# Varying a minibinder against a Plasmodium thioredoxin-like protein

Our starting design was a 63-residue minibinder with three helices, and how it sat on its target, a thioredoxin-like protein from Plasmodium, could not be predicted with confidence. All structures and binding outcomes here were computed, not measured.

The target sequence: MNAFLLLAIVFSFLGFCRSEHNGTPGGNPAQKHQVISNAQELITKIDAEPVKSQYVTYIYHSSICSYCTKVTDSIKGNQHVEIIDFHEDSNLEELVQTEKPIVVLMKNINKGSSIDRSIFFAELNEKGGKIQVPALEIHDFIMYESDEIIKFYKHLIEKVGGGEGDSEESQEE

The starting binder: QSLESMNKNEIQEFAERVIIYLAKDAPPKVIEEIFDAYDDIGVETADELIEFAKKVKEILENN

Here is the predicted structure of the unmutated complex.
């Protein structure tokens, strides 16, 4: 069977004539999380708070998504960043005992237990209004788009590193 | 594109799109059942992808 025949099967389930307006979640009135549209907006909100000794963040991701890999590649190996796999039964207090000022907790939606995947899938839809990866969560904020997430982490790394002009990747020797 | 020309990653990416399009608003228990089916089938080939899509249809019709 070719890809076109499989698409026909999928379209028969989707009710092909349904109109969809992607990318404009108005927010559910009961939803606690605020969807942030770009890195500068998120930076402004985070920088309005007192500087913390540690920033705990979550990334919803898929192991086969190249945009997700682009995000993790931009921050892995950074001396200020600890990347940790997160699971439904994780003890958050134990995970954040690292001395590193930036903790990145990875919520994988395509691998791991079916319980993990189902919970992270439903959480992302509820918090952000759409299933799209990568997605960054910090405090009560959620932000999509790999390039925006990379910009935010670049800012956060500069913030915890003392801000001495560490604006270029080659300064981290 | 022929299904048989798709590599493992392309097959699994398509399966992810099937789950998103069909089940994003389903209760977490139903989504968990769909992921269990994915693991049981071991979706890596075109035949397995077709089997998975049929199973998702069955799960949604029974819930």
């Amino acid at each position: 069977m070719n890809a076109f025949l499989l698409l026909a099967i999928v379209f028969s389930f989707l009710g092909f004539c349904r109109s969809e307006h992607n990318g404009t979640p108005g927010g559910n009135p009961a939803q606690k999380h605020q969807v942030i549209s770009n890195a500068q907006e998120l930076i402004t909100k985070i920088d309005a708070e007192p500087v913390k000794s540690q920033y705990v963040t979550y990334i919803y991701h898929s192991s086969i998504c190249s945009y997700c890999t682009k995000v993790t590649d931009s921050i892995k190996g950074n001396q200020h960043v600890e990347i940790i796999d997160f699971h439904e039964d994780s003890n958050l207090e134990e995970l954040v005992q690292t001395e590193k000022p930036i903790v990145v907790l990875m919520k994988n939606i395509n691998k791991g237990s079916s319980i993990d995947r189902s919970i992270f899938f439903a959480e992302l839809n509820e918090k952000g209004g759409k299933i799209q990866v990568p997605a960054l969560e910090i405090h009560d904020f959620i932000m999509y788009e790999s390039d925006e997430i990379i910009k935010f982490y670049k800012h956060l790394i500069e913030k915890v590193g003392g801000g001495e002009g560490d604006s270029e990747e080659s300064q981290e020797e | 594109q022929s299904l048989e020309s798709m590599n493992k990653n392309e097959i699994q990416e398509f399966a992810e799109r099937v789950i998103i399009y069909l089940a994003k608003d389903a209760p977490p228990k139903v989504i968990e059942e769909i992921f269990d089916a994915y693991d049981d089938i071991g979706v890596e080939t075109a035949d397995e992808l077709i089997e998975f899509a049929k199973k998702v249809k069955e799960i949604l019709e029974n819930n």

Each round made one swap in the working design, meaning the best binder so far.

## Round 1: K57R

We began with binder Lys57 in helix 3, whose contacts were uncertain. The predicted verdict on K57R was neutral, so lysine stayed. Arginine kept the positive charge, and the binder's placement remained unclear.

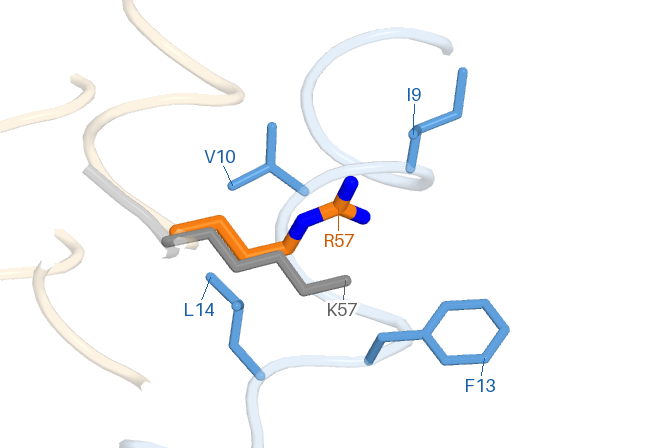
K57R, with the old side chain gray, the new one orange, and target Ile9, Val10, Phe13 and Leu14 blue. Here and below, any dashes link polar atoms that lie close in one sampled model; the text follows the consensus of the predictions, so the two can differ.

## Round 2: D39N

D39N removed the charge from binder Asp39 in helix 2, which had no reliably placed partner. On this prediction, the swap weakened binding, and it was dropped. The charge may have mattered, but the pose was too uncertain to show how.

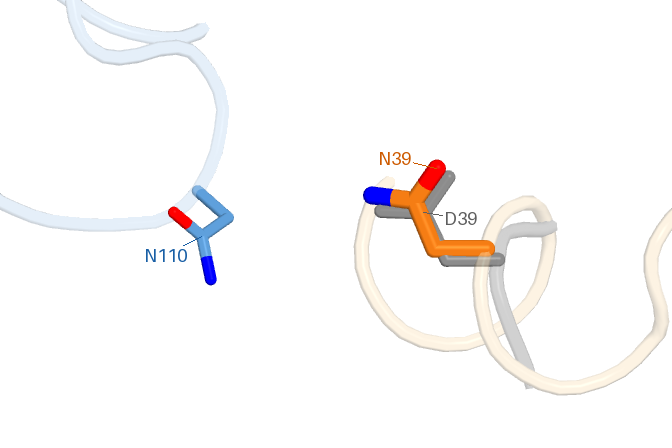
D39N near target Asn110, with the old binder laid onto the new pose.

## Round 3: E16D

E16D shortened binder Glu16 in helix 1, whose contacts were also unresolved. It was predicted to roughly preserve affinity, and glutamate stayed. Aspartate only grazed target Ser62 and Ile64, apparently too lightly to help.

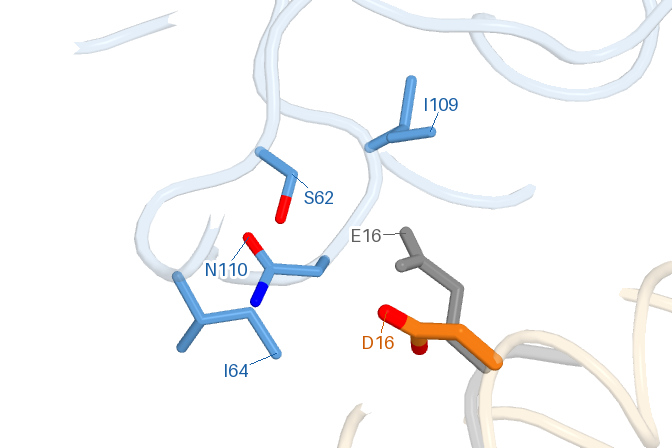
E16D with target Ser62, Ile64, Ile109 and Asn110.

## Round 4: I19K

Consider I19K, which put a charge in place of binder Ile19 in helix 1, again with no trustworthy contacts to go on. Predicted affinity was lowered, so isoleucine remained. Lysine's surroundings were unresolved too, leaving a preference for nonpolar chemistry as only a guess.

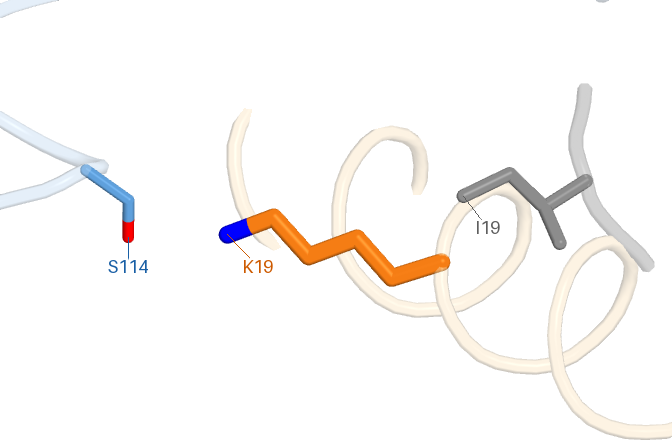
I19K near target Ser114, with the old binder laid onto the new pose.

## Round 5: F14M

F14M exchanged the ring of binder Phe14 in helix 1, its partners unknown, for a flexible nonpolar chain. This variant was predicted to engage the target more strongly and became the working design. The binder now had a credible pose, with Met14 against target Leu6. Methionine may have fitted that hydrophobic helix more easily than a rigid ring.

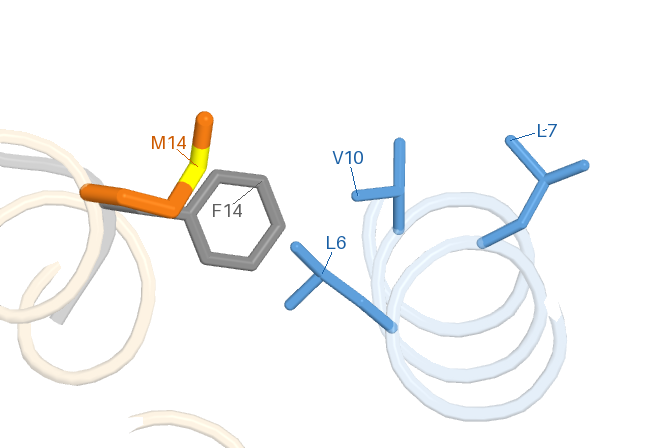
F14M with target Leu6, Leu7 and Val10.

## Round 6: F35S

Binder Phe35 in helix 2 lay against target Ser114, Arg117, Ser118 and Phe121. So here was the deal with F35S: predicted binding was far worse, and phenylalanine stayed. The binder could no longer be placed reliably, probably because a small polar serine could not cover the surface the ring had.

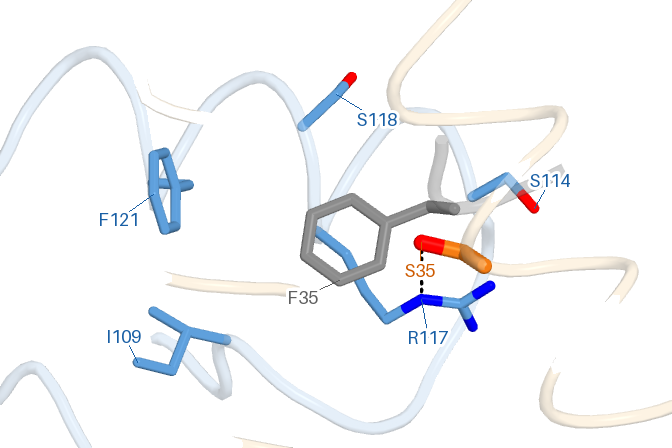
F35S with target Ile109, Ser114, Arg117, Ser118 and Phe121.

## Round 7: I50L

I50L altered binder Ile50 in helix 3, which just brushed target Leu6. The computed verdict was neutral, and the working design stood. The pose moved and leucine found no lasting contact, suggesting this position contributed little.

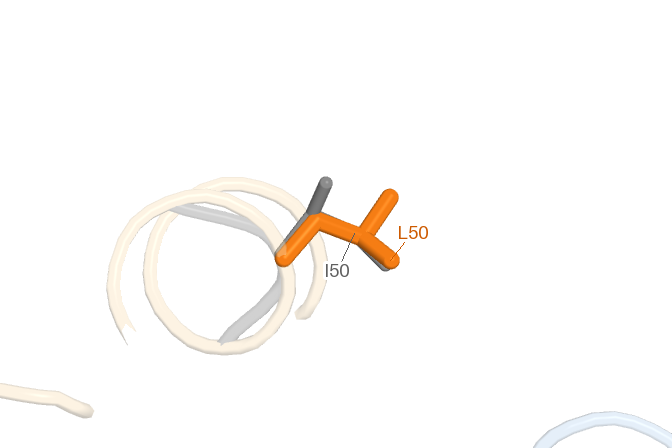
I50L, with the old binder laid onto the new pose and no target residue near enough to draw.

## Round 8: K24E

K24E reversed the charge of binder Lys24, a loop residue that rested on target Phe121 and made a backbone hydrogen bond to target Asn125. On this prediction, binding was weaker, so lysine was kept. The hydrogen bond survived, but the ring contact did not. Lysine's longer hydrocarbon stem probably suited that aromatic surface better.

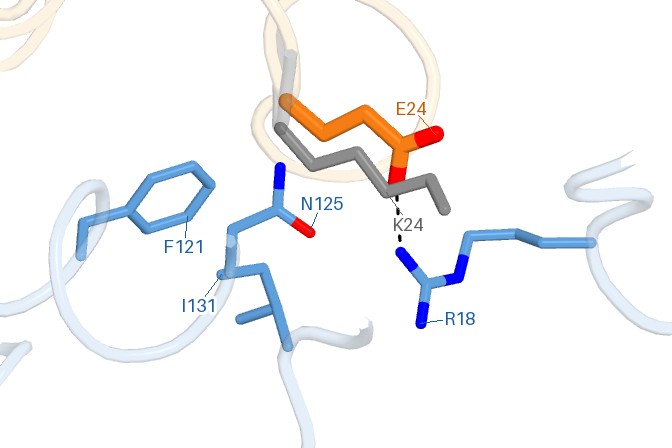
K24E with target Arg18, Phe121, Asn125 and Ile131.

## Round 9: D25E

Next along the loop, binder Asp25 hydrogen-bonded to target Asn125. D25E was predicted to reduce affinity sharply and was set aside. No dependable pose remained. Since the charge was unchanged, the extra carbon may have spoiled the hydrogen bond's geometry or the loop's shape.

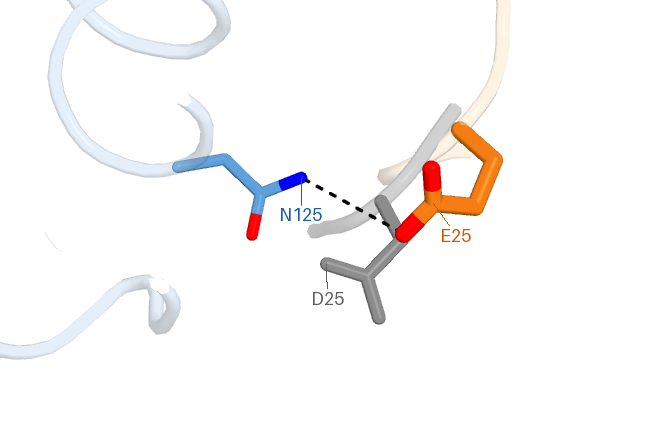
D25E with target Asn125.

## Round 10: P28V

Consider P28V in helix 2, where binder Pro28 touched target Ala122. Predicted affinity was raised greatly, and the swap joined F14M in the working design. Valine settled against target Ser118 and Ile119. Its branched, nonpolar side chain plausibly fitted that helical face better, though removing proline's backbone constraint could also have helped.

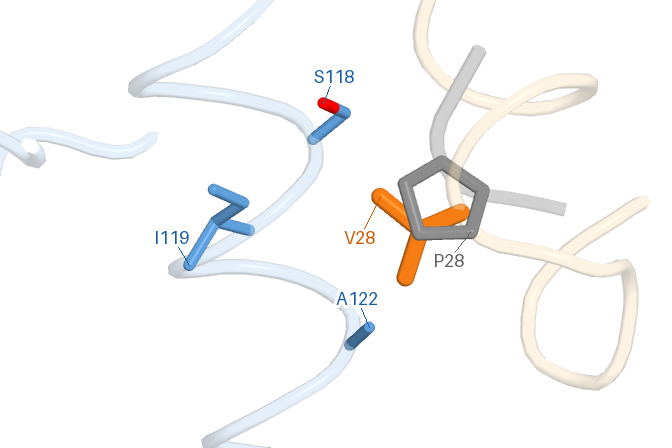
P28V with target Ser118, Ile119 and Ala122.

## Round 11: I20F

I20F enlarged binder Ile20 in helix 1, which sat against target Phe121 and Ile131. The variant was predicted to engage the target far less strongly, so isoleucine stayed. The ring kept Ile131 but lost Phe121, perhaps because its shape fitted poorly beside them.

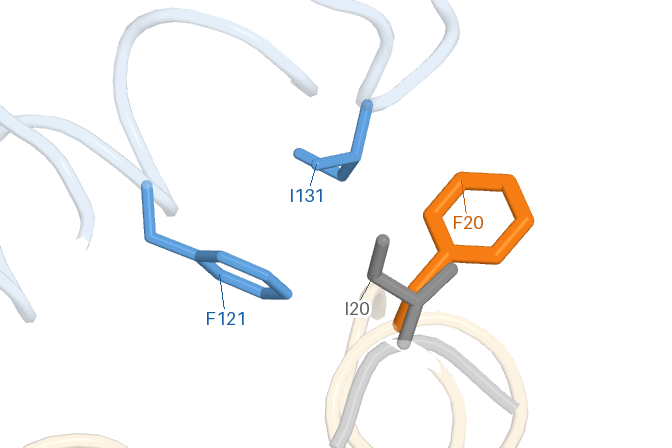
I20F with target Phe121 and Ile131.

## Round 12: D39S

By now, binder Asp39 in helix 2 formed a salt bridge with target Arg117. The story with D39S was far worse predicted binding, and aspartate remained. The pose became uncertain. With asparagine also faring worse here, the negative charge was probably what counted.

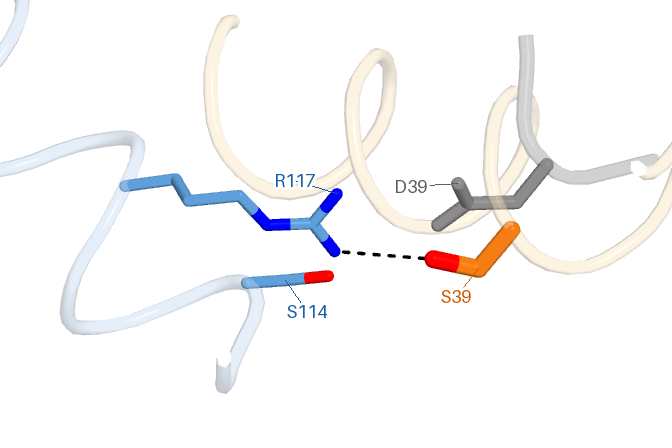
D39S with target Ser114 and Arg117.

## Round 13: I20M

I20M put a flexible chain where binder Ile20 met target Phe121 and Ile131. The predicted verdict was a large loss, and the swap was dropped. Methionine kept both partners and added target Phe16, while binder Glu16 gained a hydrogen bond to target Asn110. These contacts did not explain the loss.

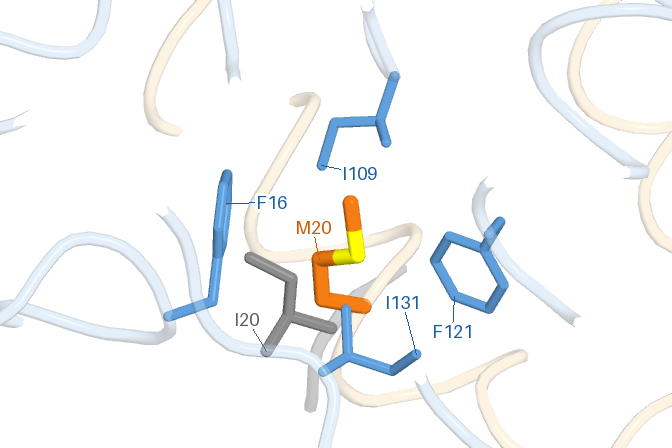
I20M with target Phe16, Ile109, Phe121 and Ile131.

## Round 14: I20E

I20E replaced the same isoleucine, still against target Phe121 and Ile131, with an acid. On this prediction, binding was about the same, so the working design stood.

In a shifted pose, glutamate kept Ile131, lost Phe121 and formed a salt bridge with target Arg18. Binder Glu16 gained contact with target Gly15 and Phe16, hydrogen-bonding to the latter's backbone, while binder Lys57 left target Phe13. The gains may have offset the losses.

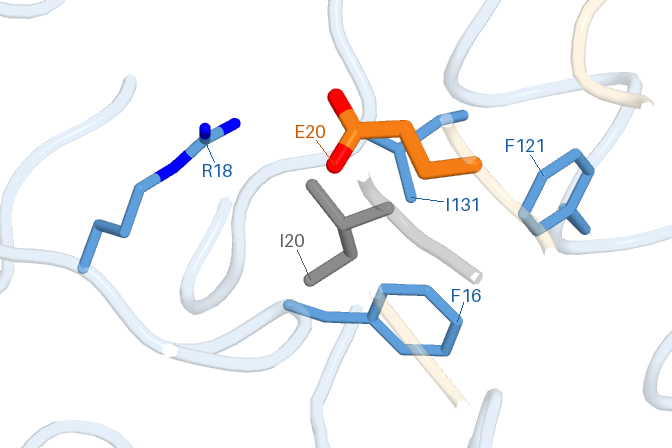
I20E with target Phe16, Arg18, Phe121 and Ile131.

## Round 15: E16M

Binder Glu16 in helix 1 hydrogen-bonded to target Ser62 and leaned on target Ile64. E16M was predicted to enhance affinity greatly, and it was carried forward.

The pose shifted, and methionine nestled among target Phe16, Ile109, Asn110 and Phe121. Binder Asn9 picked up target Ile64, binder Glu13 and Ile20 reached target Phe16, and binder Lys57 lost target Phe13. This largely hydrophobic patch likely suited methionine better than either glutamate or aspartate.

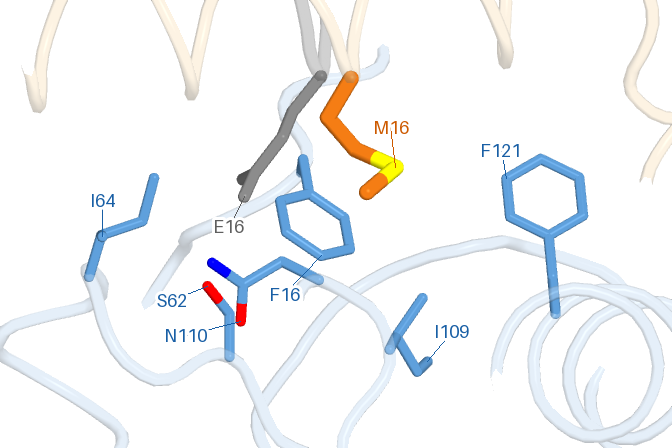
E16M with target Phe16, Ser62, Ile64, Ile109, Asn110 and Phe121.

## Round 16: I20F

Consider I20F in this new setting, where binder Ile20 touched target Phe16, Phe121 and Ile131. Predicted affinity fell steeply, and isoleucine was kept. The ring met target Phe121, Lys130 and Ile131 in an altered pose, while binder Lys24 lost target Phe121 and binder Asp25 lost its hydrogen bond to target Asn125. Accommodating the bulk may have displaced that loop.

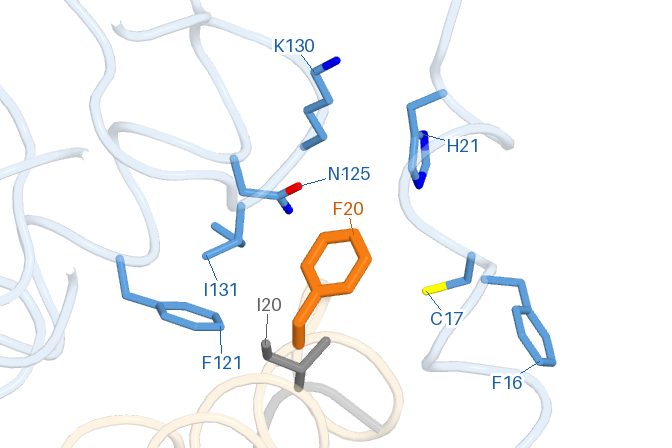
I20F with target Phe16, Phe121, Asn125, Lys130 and Ile131 among the residues drawn.

## The final design

The best design carried F14M/E16M/P28V. It was predicted to bind far better than the start, with a confidently modelled interface.

Its sequence: QSLESMNKNEIQEMAMRVIIYLAKDAPVKVIEEIFDAYDDIGVETADELIEFAKKVKEILENN

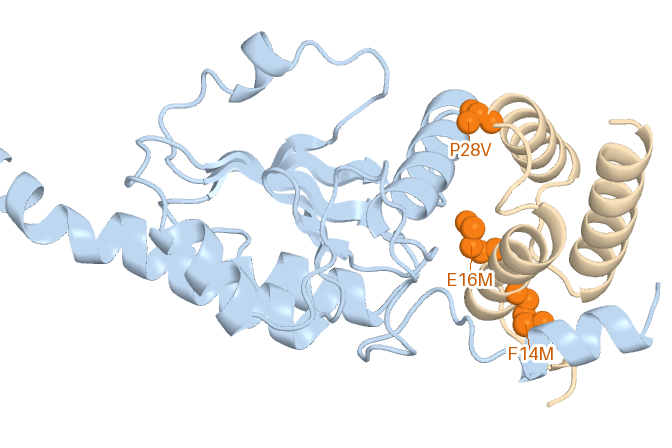
The whole final complex, with the target pale blue, the binder pale orange and side chains that differ from the start as orange spheres.

## What this target wants

The predictions favored nonpolar coverage around target Phe121, supplied by binder Met16, Ile19, Ile20, Ile31 and Phe35, with Lys24 alongside. They preferred flexible methionine at binder position 16 and also at 14, which ended up against target Val10, while binder Val18 and Tyr21 covered target Ile9. At position 28, they favored a compact valine against target Ser118 and Ile119.

Around that core, they favored aspartate at binder position 25, hydrogen-bonding to target Asn125, and a negative charge at 39, facing target Arg117.

They argued against replacing binder Phe35 with a small polar residue, neutralizing Asp39, lengthening Asp25, or putting lysine at 19 or glutamate at 24. At position 20, hydrophobicity alone was not enough: phenylalanine and methionine fared far worse, and glutamate only drew level in a different pose, leaving isoleucine the side chain to keep.